# Designing a nanobody against FliT

How can a nanobody grip a helical surface where greasy leucines and alanines lie among acids and histidines? It must cover the nonpolar patches without leaving buried polar groups unpaired. The target here is the flagellar protein FliT from Rhodocyclales. All structures are predicted, and every change in binding is a model's judgment of them rather than a measurement.

Target sequence: MPHELEHYETMCRISIMMLEAARQNDWTRLGLLEAEVAGLRDHLQALGEAGKPSELSESQRARKRELIQLMLDHDREIRQHTEPWMASMRRLFAGASIEKNLRKAYGTGH

Starting nanobody: QVQLVESGGGLVQAGGSLRLSCAASGSTSGIVSIGWYRQAPGKQRELVAVIYLLGHKLYADSVEGRSTISSDNAKNTVYLQLSSLKPEDTAVYYCNAQAPGPRGSGKREGYWGQGTQVTVSS

Co-folded model of the target and the binder:
């Protein structure tokens, strides 16, 4: 498997775990998984892998498109779970500065 | 609040092997990755290998195929096995642990060890 496709497979697997955490309101685990994805992206840049073109077959390009679509779909559902929690916090702590600080502190990094 | 101690460096002849150890202590439950970096004199510190909490691994091209990163979670220790060592592998090797920063900050917290010298003679 080309390194590029392997990285997309890994990120997609992590995005599945993030979705599972969001479904179970496990915000601590969601935060750890987000940090892992961000770290992976930064390490790939440090290794010179980011933006490096690879030779992919037609079937490999189709798999890459599928993985990207899956990750977008997962991100959309993760946001659906995090928004109701944030909305409840906004109502409980009505006040622009309090709500703004909570939004910064508890916002997800998708 | 996380302390890292490297060991296992030393002088070795070209073609030889070393196993580097990075022992983590303190508040280790939030660590999401431990990586090995190296810095040769006059050069920038560069990533060599990293292992993530979920077990996947990345390697620099310069060591791929002749290095293995692994973890022993019971000992809070990450190992870097280097084989087929070359003079250009001579450097101070550092481990780095990454953890989430304050929630909402968008930053990660990084912790560095003191380093262990690896010298490969020809």
């Amino acid at each position: 498997m080309p390194h590029e496709l392997e990285h997309y497979e890994t990120m997609c697997r992590i995005s599945i775990m993030m979705l599972e955490a969001a479904r179970q309101n496990d915000w601590t685990r969601l935060g750890l998984l987000e940090a892992e994805v961000a770290g992976l992206r930064d390490h790939l840049q440090a290794l010179g892998e980011a933006g490096k073109p690879s030779e992919l077959s037609e079937s490999q390009r189709a798999r890459k498109r599928e993985l990207i679509q899956l990750m977008l779909d997962h991100d959309r559902e993760i946001r659906q779970h995090t928004e109701p929690w944030m909305a409840s916090m906004r109502r409980l702590f009505a006040g622009a500065s309090i709500e703004k600080n909570l939004r910064k502190a508890y916002g997800t990094g998708h | 609040q996380v302390q890292l101690v490297e060991s296992g460096g030393g002088l070795v002849q070209a073609g030889g092997s070393l196993r580097l150890s990075c022992a983590a202590s303190g508040s280790t439950s939030g660590i999401v990755s431990i990586g090995w970096y190296r810095q040769a004199p006059g050069k920038q510190r560069e990533l060599v290998a990293v292992i993530y909490l979920l077990g996947h691994k990345l390697y620099a091209d310069s060591v791929e195929g002749r290095s293995t990163i692994s973890s022993d979670n019971a000992k809070n220790t990450v190992y870097l096995q280097l084989s087929s060592l070359k003079p250009e592998d001579t450097a101070v090797y550092y481990c780095n642990a990454q953890a989430p920063g304050p929630r909402g900050s968008g930053k990660r917290e990084g912790y560095w060890g003191q380093g262990t010298q690896v010298t490969v003679s020809s």

Numbering is sequential along each chain, not by an antibody scheme. Each design edits the nanobody and is compared with the parent, the best design so far.

## Design 1

Problem: What does H56Y, in the binding loop CDR2, do?

Solution: Computed binding goes up, and the edit is kept. Histidine touches target T10, while the larger tyrosine also reaches I14, probably covering more nonpolar surface. Hydrogen bonds also appear from the binder's L54 backbone to target E36 and from binder E64 to target H3.

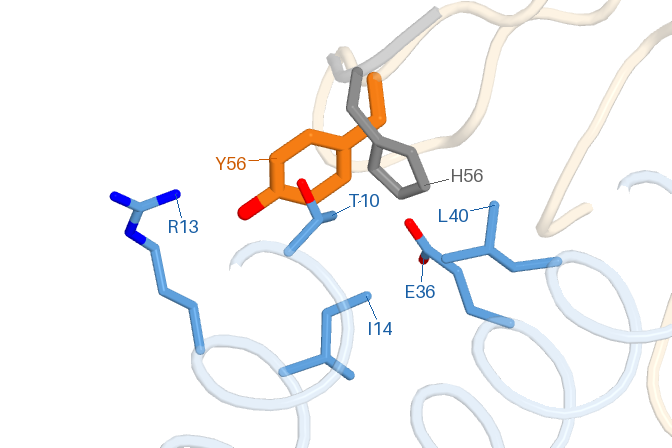
H56Y is shown with the old side chain gray, the new one orange, and target T10, R13, I14, E36 and L40 blue. These views use one predicted model apiece and draw its polar contacts as dashes; the text counts only contacts that most of the models share.

## Design 2

Problem: How does the CDR2 pair Y52Q/L58F fare?

Solution: It ranks far worse. In the parent, Y52 lies against target E36, G39, L40 and H43, hydrogen-bonding to H43, while L58 meets target L40, L44 and L47. The variant cannot be placed reliably, and neither edit can be blamed alone.

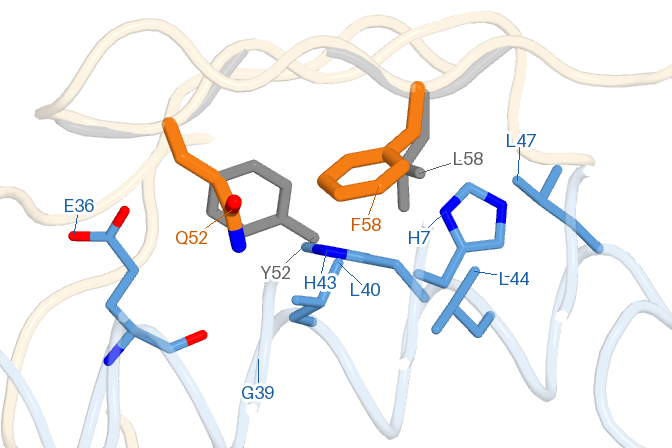
Y52Q/L58F is laid onto the parent's pose near target E36, L40, H43, L44 and L47.

## Design 3

Problem: What happens with Y52H on its own?

Solution: The predicted loss is large, and no dependable binding pose emerges. Histidine keeps a ring but may be too polar to replace tyrosine against target L40.

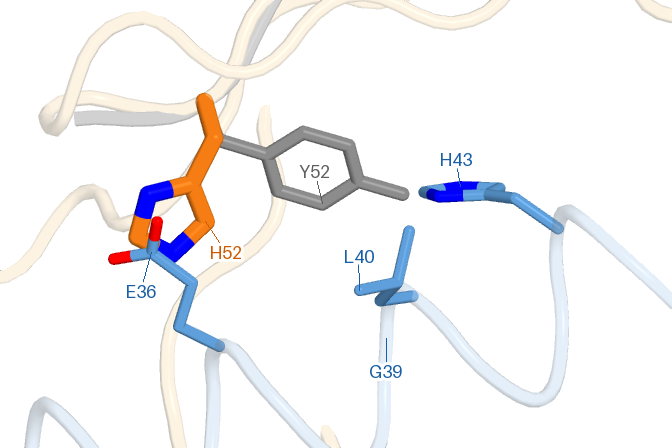
Y52H is overlaid on the parent's pose beside target E36, G39, L40 and H43.

## Design 4

Problem: What follows when L53R puts a positive charge in CDR2?

Solution: Computed binding rises sharply, making this the parent. Both residues only graze target E36, so the contacts do not explain the gain. Attraction to that acid, or removal of an exposed greasy side chain, may contribute.

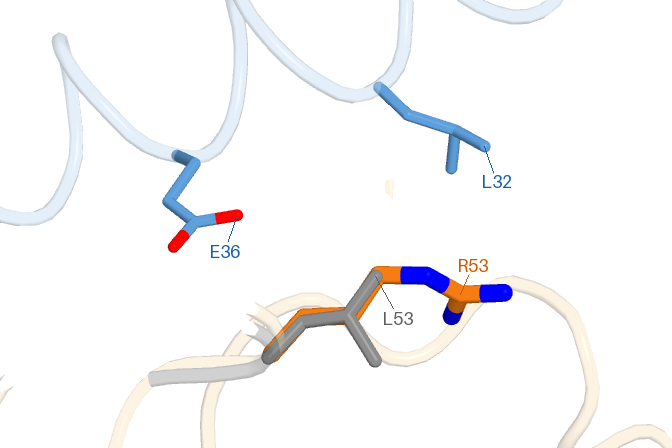
L53R appears with target L32 and E36.

## Design 5

Problem: How does L58K/P100Y, spanning CDR2 and CDR3, compare?

Solution: It is expected to be a much weaker binder, with no trustworthy pose. The parent's L58 sits among target leucines, and its P100 rests on target L32 and A35. Burying lysine's charge could be costly, but the edits are not separated.

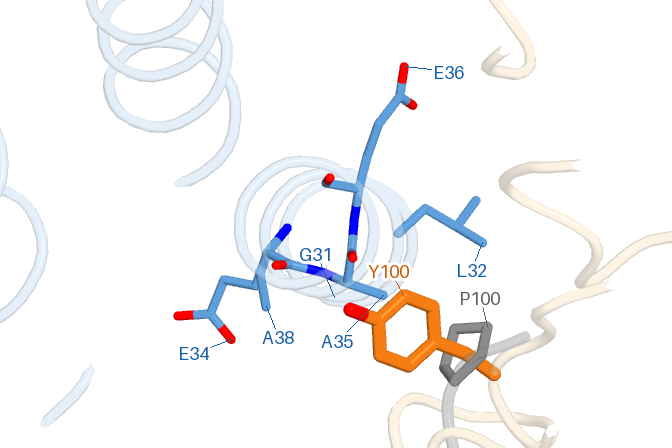
P100Y is laid onto the parent's pose near target G31, L32 and A35.

## Design 6

Problem: What does L58F do by itself?

Solution: Computed binding drops steeply, and the pose is uncertain. Phenylalanine is hydrophobic too, so target L40, L44 and L47 seem to prefer leucine's size and shape.

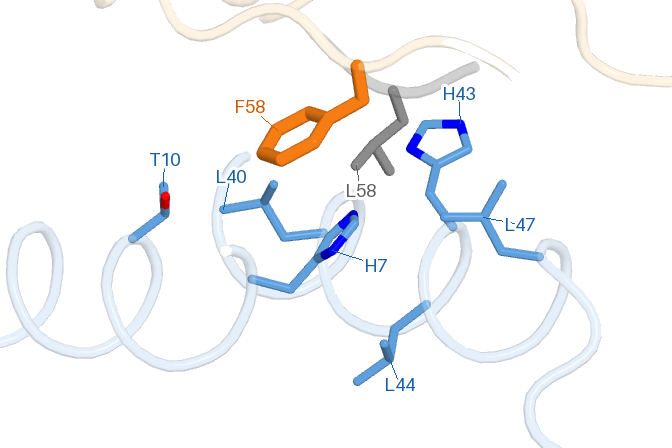
L58F is shown among target L40, H43, L44 and L47.

## Design 7

Problem: What is the effect of Y52F, which removes a hydroxyl?

Solution: The design ranks worse. Phenylalanine still meets target E36 and L40 and adds G39, but loses both packing and the hydrogen bond with H43. A bulky ring here may need that bond to earn its place.

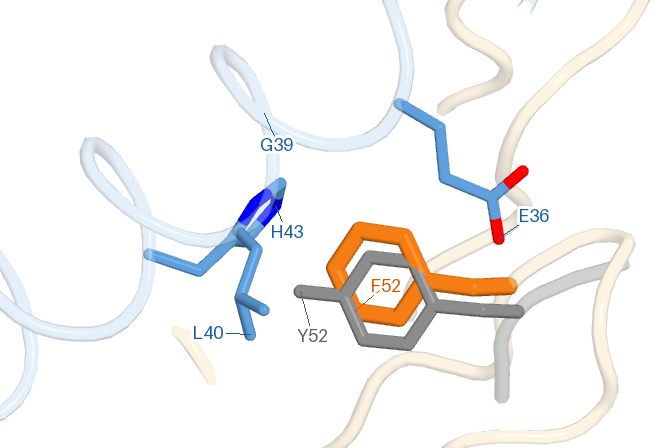
Y52F is drawn beside target E36, G39, L40 and H43.

## Design 8

Problem: How do the smaller CDR2 side chains of Y52L/L54V fare?

Solution: They bring a predicted gain, and both carry forward. L52 keeps target E36 and L40 but gives up H43. V54, like the leucine before it, touches target I14, M17 and E36 and bonds to E36 through its backbone.

Elsewhere, binder S33 now hydrogen-bonds to target H43, the binder's R53 backbone bonds to target E36, and binder Y56 reaches target E6. The smaller residues may let the loops settle differently, though neither edit can take sole credit.

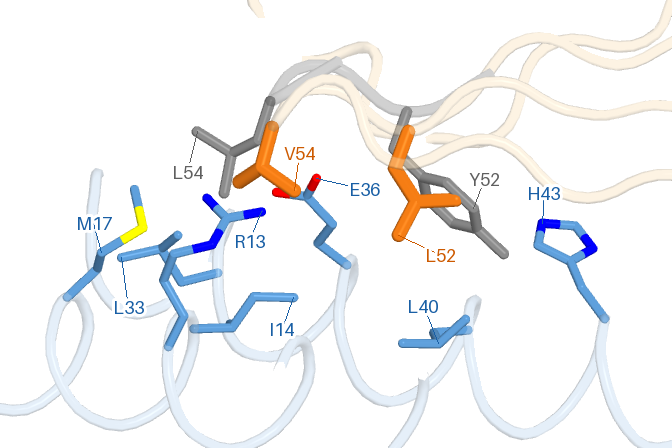
Y52L/L54V appears with target I14, M17, E36, L40 and H43.

## Design 9

Problem: What comes of R103F, trading a CDR3 charge for a ring?

Solution: Computed binding is about the same, so the parent stays. Contact shifts from target Y106 to W85, suggesting that the original contact is not essential.

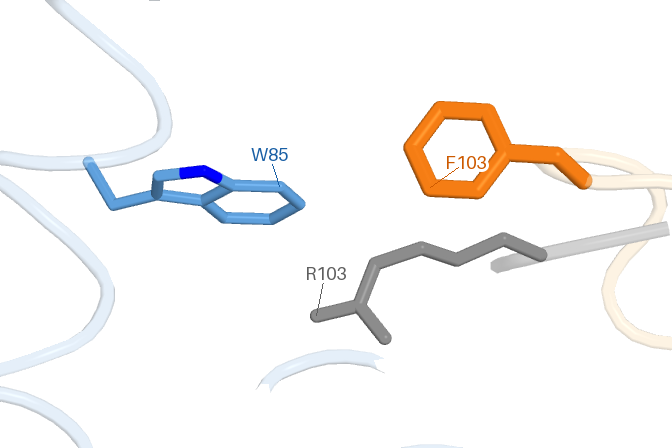
R103F is shown near target W85, with the parent laid onto the new pose.

## Design 10

Problem: How does Y56W, enlarging a CDR2 ring, rank?

Solution: It ranks far worse and has no reliable pose. The parent's tyrosine fits against target E6, H7, T10 and L40 and hydrogen-bonds to H7. Tryptophan lacks the hydroxyl and may be too bulky.

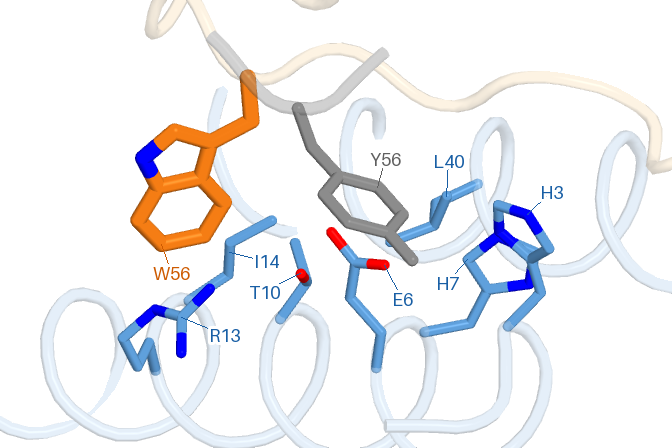
Y56W is drawn with target E6, H7, T10 and L40.

## Design 11

Problem: What does P100H do in CDR3?

Solution: Predicted binding hardly moves, and the edit is not kept. Histidine retains proline's contacts with target L32 and A35 and adds G31, without evident benefit.

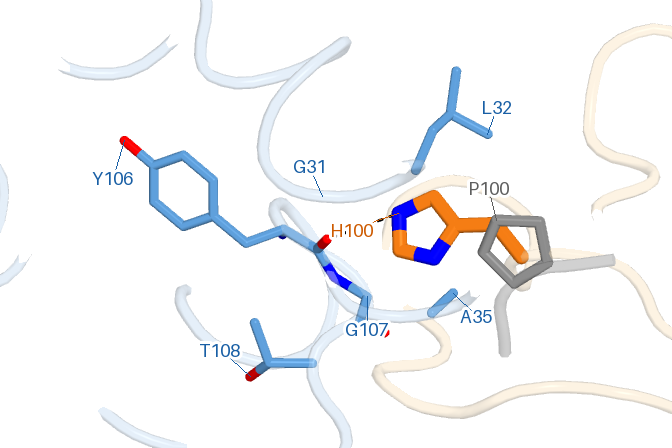
P100H appears beside target G31, L32 and A35.

## Design 12

Problem: What happens when P100A/R103S trims CDR3's side chains?

Solution: The design ranks about level with the parent, which stays. A100 only brushes target L32 and A35, while S103 loses target Y106 and just skims W27. Both original side chains therefore seem to contribute little.

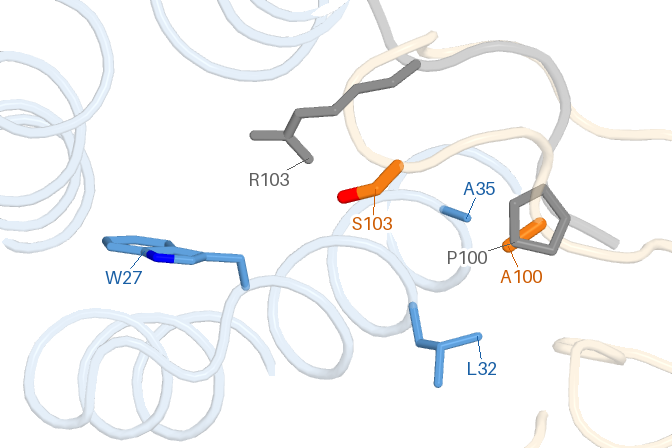
P100A/R103S is shown near target W27, L32 and A35, with the parent laid onto the new pose.

## Design 13

Problem: How do the smaller CDR2 side chains of L52V/Y56T compare?

Solution: Computed binding goes far down. V52 loses target L40 and scarcely reaches E36 and H43. T56 hydrogen-bonds to target T10 and R13 but abandons E6, H7 and L40. Lost packing probably outweighs these bonds and binder R53's closer contact with target E36, though each edit's share is unknown.

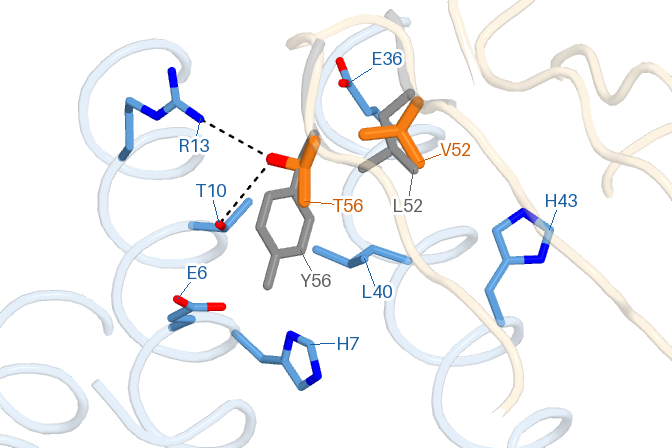
L52V/Y56T is drawn with target H7, T10, R13, E36 and L40.

## Design 14

Problem: What results from L52T/Y59I, both in CDR2?

Solution: The result is a large predicted loss. T52 gains a hydrogen bond to target E36 but loses L40, and binder L58 picks up target H43. Position 59 only grazes target L47 before and after. Lost nonpolar contact at 52 is a plausible cause, but Y59I may also matter.

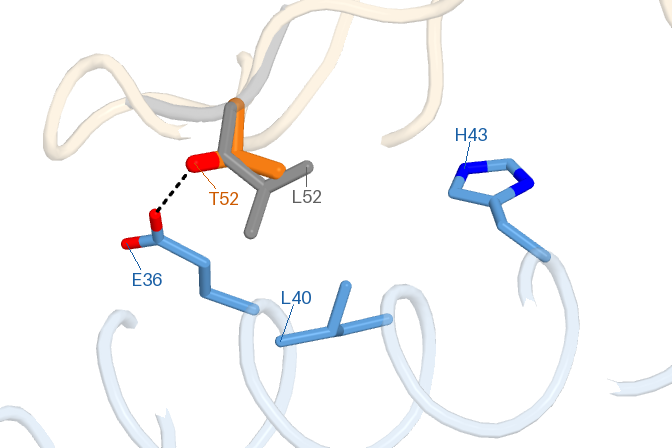
L52T appears with target E36, L40 and H43.

## Design 15

Problem: What does G30E, adding an acid to CDR1, do?

Solution: Computed binding is essentially unchanged, and the parent stands. Either residue makes only glancing contact with target L32, consistent with a position at the rim.

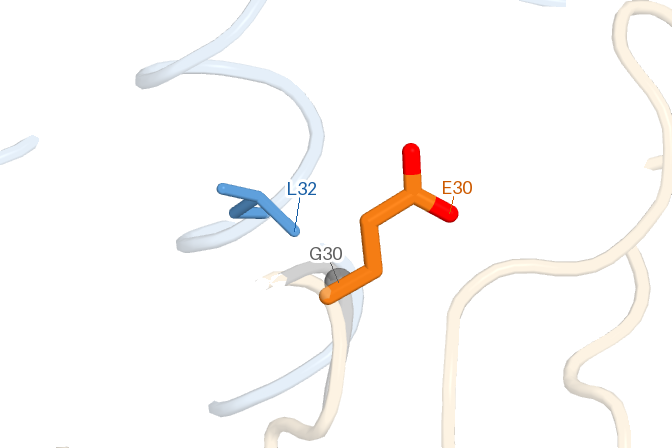
G30E is shown near target L32.

## Design 16

Problem: How does L58F fare now that the parent carries L52 and V54?

Solution: It is again expected to be a far weaker binder. Phenylalanine keeps target L40, L44 and L47 and adds H7 and H43, so lost contacts are not the explanation. The rigid ring may simply fit less comfortably.

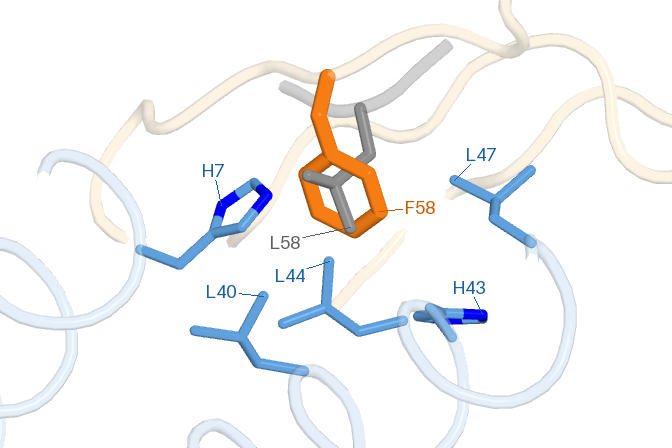
L58F is drawn among target H7, L40, H43, L44 and L47.

## What does FliT want from a binder?

The best overall is design 8, which carries Y52L/L53R/L54V/H56Y. It ranks far better than the start and has a confidently predicted interface.

Final sequence: QVQLVESGGGLVQAGGSLRLSCAASGSTSGIVSIGWYRQAPGKQRELVAVILRVGYKLYADSVEGRSTISSDNAKNTVYLQLSSLKPEDTAVYYCNAQAPGPRGSGKREGYWGQGTQVTVSS

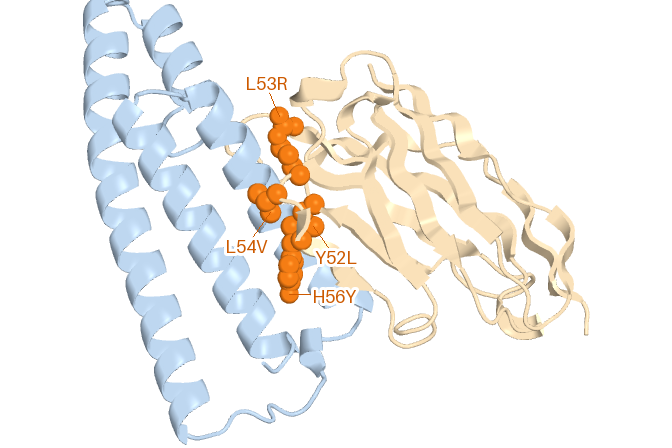
The whole complex shows FliT in pale blue and the nanobody in pale orange, with the side chains of Y52L/L53R/L54V/H56Y as orange spheres.

The predictions favor an interface built around CDR2, with leucine at 58 against target L40, L44 and L47, and tyrosine at 56 along target H7 and T10. They also favor arginine at 53, and leucine at 52 paired with valine at 54 to cover target L40, I14 and M17. Target E36 takes hydrogen bonds from this loop's backbone.

Around that core, binder S33 bonds to target H43, binder L47 and V50 lie against the same histidine, and binder R108 forms a salt bridge with target D42, though no edit tests these positions. Binder positions 30, 100 and 103 tolerate the changes tried without a predicted gain.

The predictions disfavor phenylalanine at 58, tryptophan at 56, and histidine or phenylalanine in place of Y52. Paired edits that put glutamine, valine or threonine at 52, or lysine at 58, also rank poorly. What they appear to reward is well-fitted nonpolar packing around target L40, with partners for the polar groups beside it.